# Side-chain swaps in a minibinder against the toxin CcdB

A phenylalanine ends the chain of the bacterial toxin CcdB, placing an aromatic ring beside the negatively charged terminal carboxylate. Together with the preceding helix and nearby loops, it forms the site for an 83-residue helical minibinder.

Target sequence: MSRLNVFKNPDGAGYLLDVQADLLDHLNTRVVVPLLPLNDAPLPAKTLNPVFELEGESVAMVTQFLAAVPASLLRTPVTTLEARRGDITAALDLLFHGF

Starting binder: SNETPEEEEDFFDAFAQIAADYLQAVKNGDTIAAERFKAILKRWALRPGAVKYFRMVVEAYKDDPEAYRLLKGILDEAERELQ

Structures and outcomes alike are computed rather than measured, reflecting how a model rates each variant's interface. Each trial modifies the best design so far, called the reference, and is compared with it. Swaps are always in the binder.

## Trial 1: D13S and F15A

In the binder's first helix, D13 rests against target A45, and F15 against the terminal phenylalanine, F99. Shortening them to serine and alanine gives a much poorer predicted binder, which cannot be placed reliably on the target. Lost packing is a plausible cause, but the two swaps cannot be judged separately.

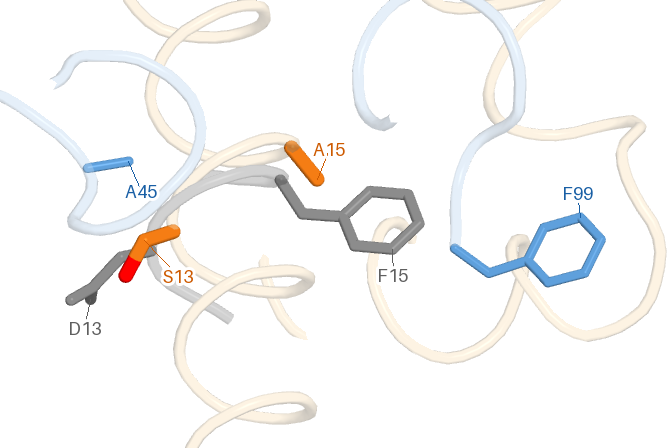
D13S and F15A, with old side chains in gray, new ones in orange, and target A45 and F99 in blue. Dashes in these pictures mark polar contacts in a single prediction; the text follows the consensus of the predictions, so the two can differ.

## Trial 2: A14M

Methionine replaces A14, another first-helix residue touching target F99. The swap is predicted to be strongly deleterious, and no dependable pose emerges. Alanine probably occupies a space too tight for a long side chain.

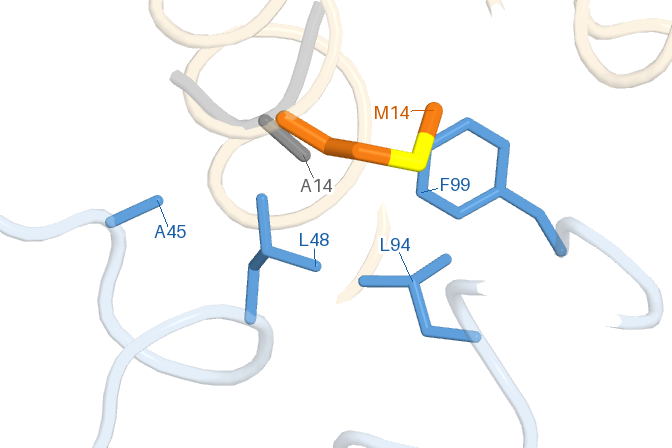
A14M laid onto the earlier design's pose, near target A45, L48, L94 and F99.

## Trial 3: F15Y and D21L

F15, against target F99, gains a hydroxyl, while leucine replaces D21, which hydrogen-bonds to target Q64 and touches F65. The modelled interface deteriorates sharply, leaving the binder's position uncertain. Leucine cannot make aspartate's hydrogen bond, although the tyrosine may also be responsible.

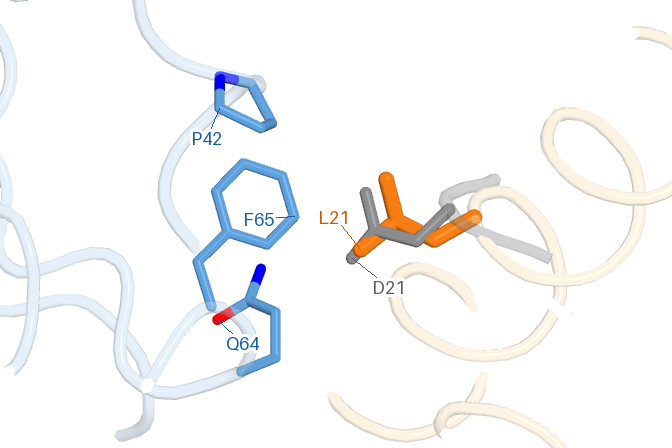
D21L beside target P42, Q64 and F65.

## Trial 4: E9Q

E9, early in the first helix, has no steady contact with the target. Changing it to glutamine yields a better predicted binder, which becomes the reference. Q9 makes no steady contact either, though binder I40 in the second helix now touches target L95. The local contacts do not explain the gain; removing a charge from a very acidic stretch may help.

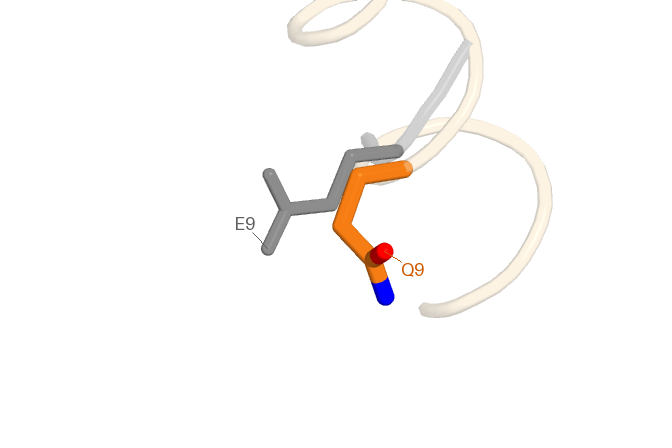
E9Q, with no target residue close enough to be drawn.

## Trial 5: W44A

W44 in the second helix lies against target L48, L94, G98 and F99 and hydrogen-bonds to the backbone of L94 and L95. With alanine here, predicted binding falls steeply and the model finds no convincing arrangement. A methyl group presumably cannot replace the indole, which offers both a broad nonpolar face and a hydrogen-bond donor.

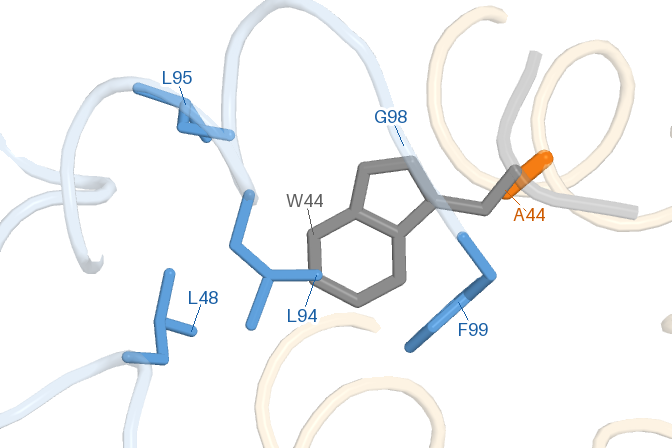
W44A among target L48, L94, L95, G98 and F99.

## Trial 6: F11K

Lysine replaces F11, a first-helix residue that leans on target F99. The modelled interface improves greatly, and F11K joins E9Q in the reference. K11 still touches F99, while binder F15 and W44 no longer do. Lysine's hydrocarbon stem can lie along a ring, and its positive tip may suit the terminal carboxylate, though that attraction is an inference.

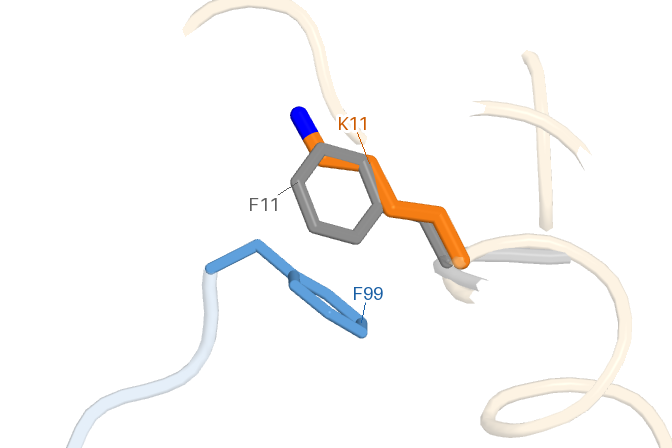
F11K beside target F99.

## Trial 7: Q17N and R47K

First-helix Q17, touching target P42 and L48, becomes asparagine. R47, in the loop after the second helix, touches target G98 and hydrogen-bonds to the F99 backbone; it becomes lysine. Together the swaps are predicted to be highly deleterious.

N17 bonds to the backbone of target L43, while K47 only grazes H97, G98 and F99. Binder R36 loses its bond to the target Q64 backbone. Binder D10 gains one to the target K46 backbone, and F15 and W44 return to F99. Lost packing at 17 or a looser hold on the terminus could outweigh these gains, but neither swap is tested alone.

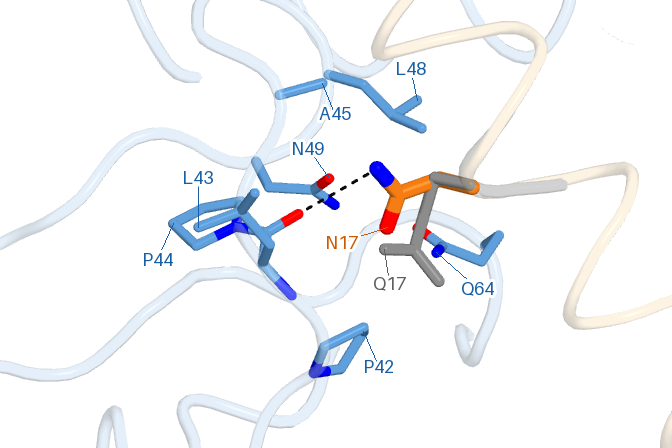
Q17N near target P42, L43, L48 and Q64.

## Trial 8: I18N

I18 reaches from the first helix to target L48 and Q64. Asparagine in its place makes a far poorer predicted binder, without a trustworthy pose. A polar amide is probably ill suited to packing against the target's leucine.

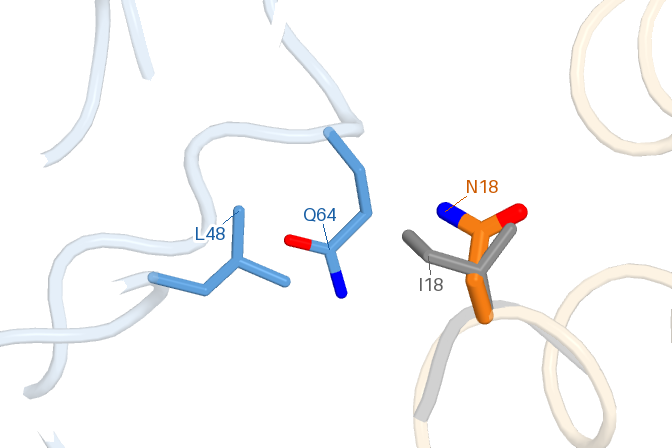
I18N laid onto the earlier design's pose, beside target L48 and Q64.

## Trial 9: D10N and A14M

First-helix D10, which hydrogen-bonds to the backbone and side chain of target T47, becomes asparagine, and A14, against F99, becomes methionine. The modelled interface worsens greatly and has no well-defined geometry. A14M alone was enough to do this in trial 2, so the effect of D10N remains unknown.

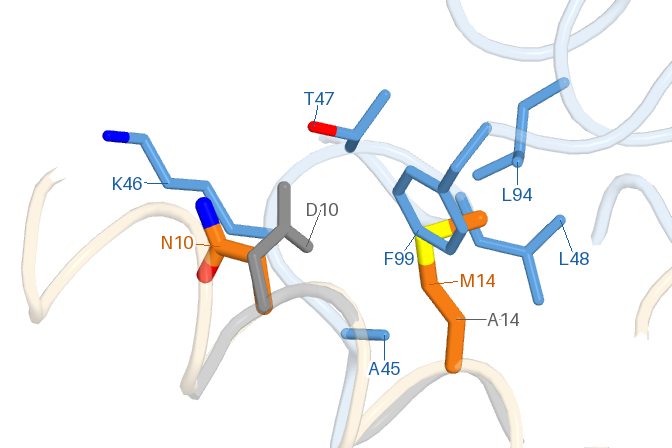
D10N and A14M laid onto the earlier design's pose, near target A45, T47, L48 and F99.

## Trial 10: K11E

Glutamate reverses the charge of K11, which lies on target F99. The predicted effect is severely deleterious, and the binder's placement becomes unreliable. Repulsion from the terminal carboxylate would fit both this result and the earlier gain with lysine.

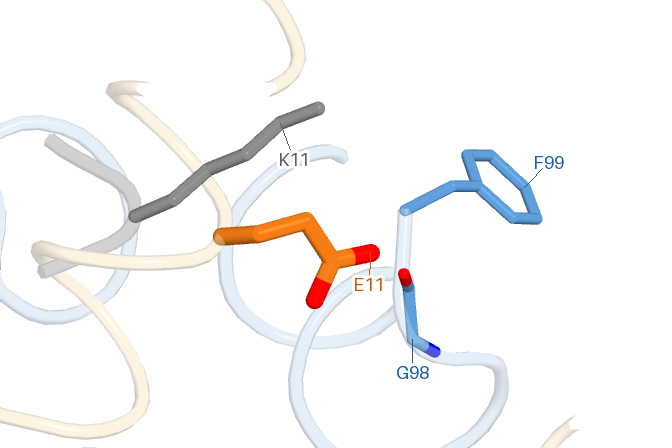
K11E beside target G98 and F99.

## Trial 11: A14M

A14, still touching target F99, again becomes methionine, now in a reference carrying Q9 and K11. The variant is a much poorer predicted binder with no settled pose. The same result in two backgrounds strengthens the inference that space here is limited.

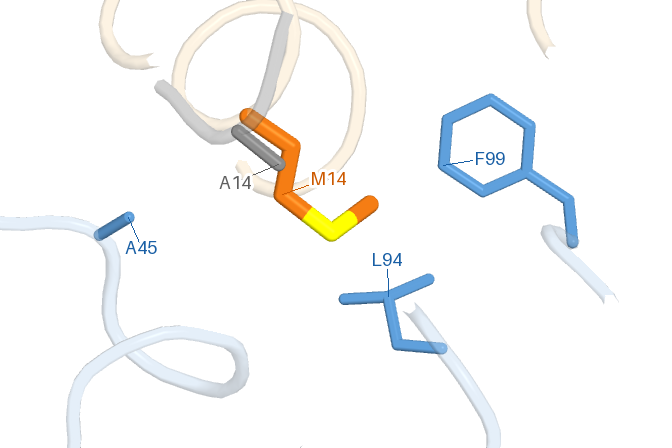
A14M near target A45, L94 and F99.

## Trial 12: A33M and A50N

Neither A33 in the second helix nor A50 in the third steadily contacts the target. Swapping them to methionine and asparagine is predicted to be beneficial, and both enter the reference.

M33 lies against target F65, and N50 hydrogen-bonds to the F99 backbone. Binder D10 also gains contact with F99, while R47 loses contact with target G98. The longer side chains appear to bridge gaps that alanine cannot, pairing a nonpolar chain with a ring and an amide with polar backbone atoms. Their separate contributions are unknown.

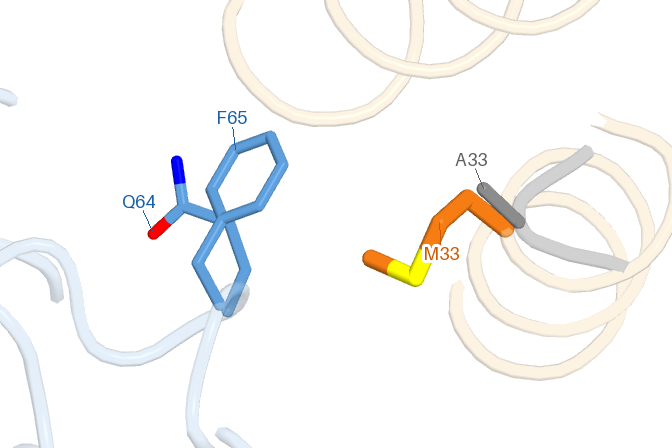
A33M beside target Q64 and F65.

## Trial 13: D10Q

Glutamine replaces D10, which hydrogen-bonds to target T47 and now touches F99. The modelled interface deteriorates badly. Q10 keeps a bond to the T47 side chain and touches target K46, but loses the backbone bond and the F99 contact. Binder D13 leaves target A45, while W44 regains F99. A short carboxylate probably fits this loop's backbone better than a longer, neutral amide.

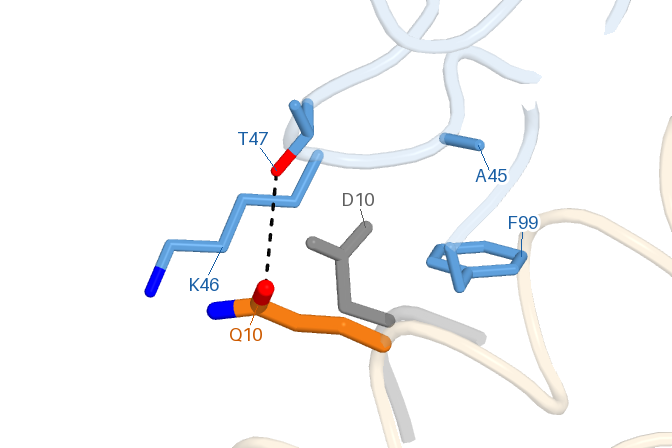
D10Q near target A45, K46, T47 and F99.

## Trial 14: M33Y

M33, resting on target F65, becomes tyrosine. The swap is predicted to be about neutral, so the reference keeps methionine. Y33 touches the same ring, suggesting that either a flexible or an aromatic side chain can cover it.

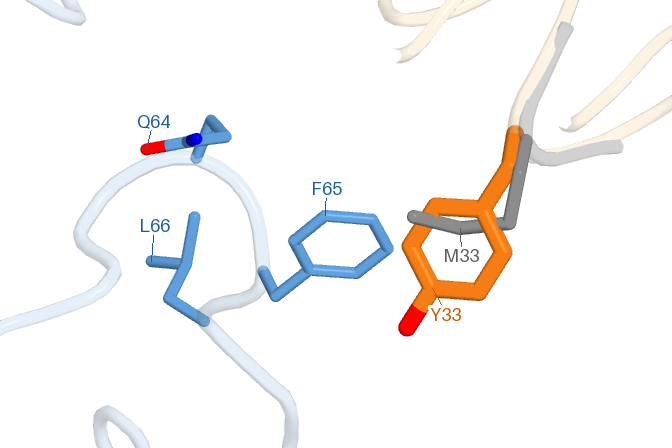
M33Y beside target Q64, F65 and L66.

## Trial 15: K11R

Arginine takes the place of K11 against target F99. Predicted binding is essentially unchanged, and lysine stays. R11 preserves the contact and the positive charge. Since phenylalanine and glutamate both fare much worse, charge seems to matter more here than exact shape.

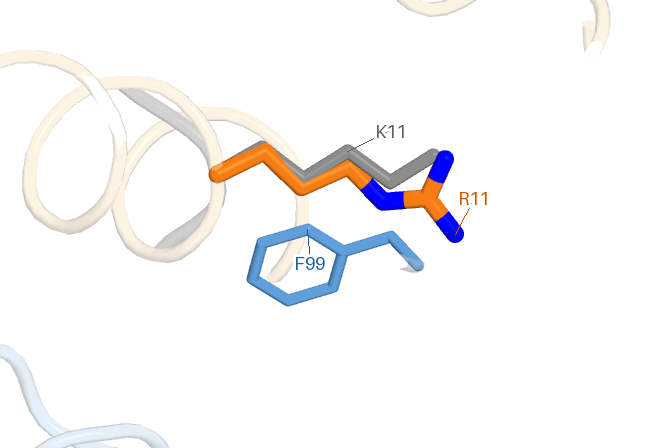
K11R beside target F99.

## Trial 16: F37Y

F37 in the second helix sits against target Q64 and F65. Adding a hydroxyl to make tyrosine produces a far poorer predicted binder. Y37 still touches Q64 and hydrogen-bonds to its backbone, but loses F65, as do binder D21 and M33. Binder R36 also loses its bond to the Q64 backbone. The hydroxyl may compete with R36 and disturb the packing around F65.

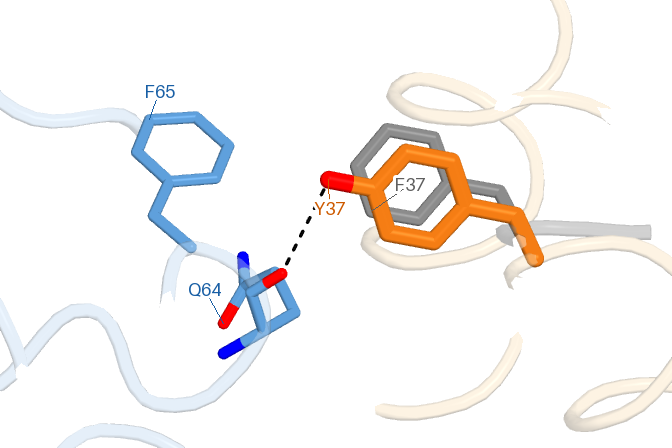
F37Y beside target Q64 and F65.

## E9Q, F11K, A33M and A50N together

The best design of the series carries these four swaps. It is a far better predicted binder than the start, and its interface is modelled with confidence.

Final binder: SNETPEEEQDKFDAFAQIAADYLQAVKNGDTIMAERFKAILKRWALRPGNVKYFRMVVEAYKDDPEAYRLLKGILDEAERELQ

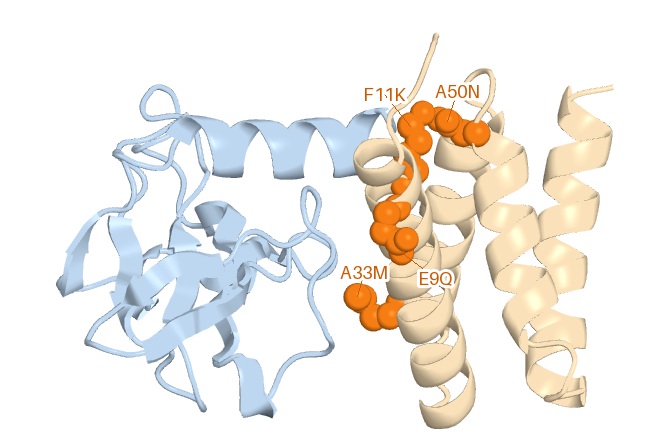
The final complex, with the target pale blue, the binder pale orange, and the side chains changed by E9Q, F11K, A33M and A50N as orange spheres.

## What CcdB wants from a binder

Around the target's terminal F99, the predictions favor lysine or arginine at binder position 11 and a small alanine at 14. R47 and N50 supply hydrogen bonds to the terminal backbone, though neither is tested alone. Along the target's T47 and L48 loop, they favor aspartate at 10 and nonpolar isoleucine at 18, with tryptophan at 44 spanning L48 and the final helix. Near target Q64 and F65, they favor phenylalanine at 37, accompanied by the hydrogen bonds of D21 and R36, and accept methionine or tyrosine at 33. Outside the direct contacts, glutamine is preferred to glutamate at 9.

The predictions argue against negative charge at 11, bulk at 14, a polar side chain at 18 and truncation at 44. They also caution against seemingly conservative swaps where the fit looks precise, since both glutamine at 10 and tyrosine at 37 carry a large predicted cost.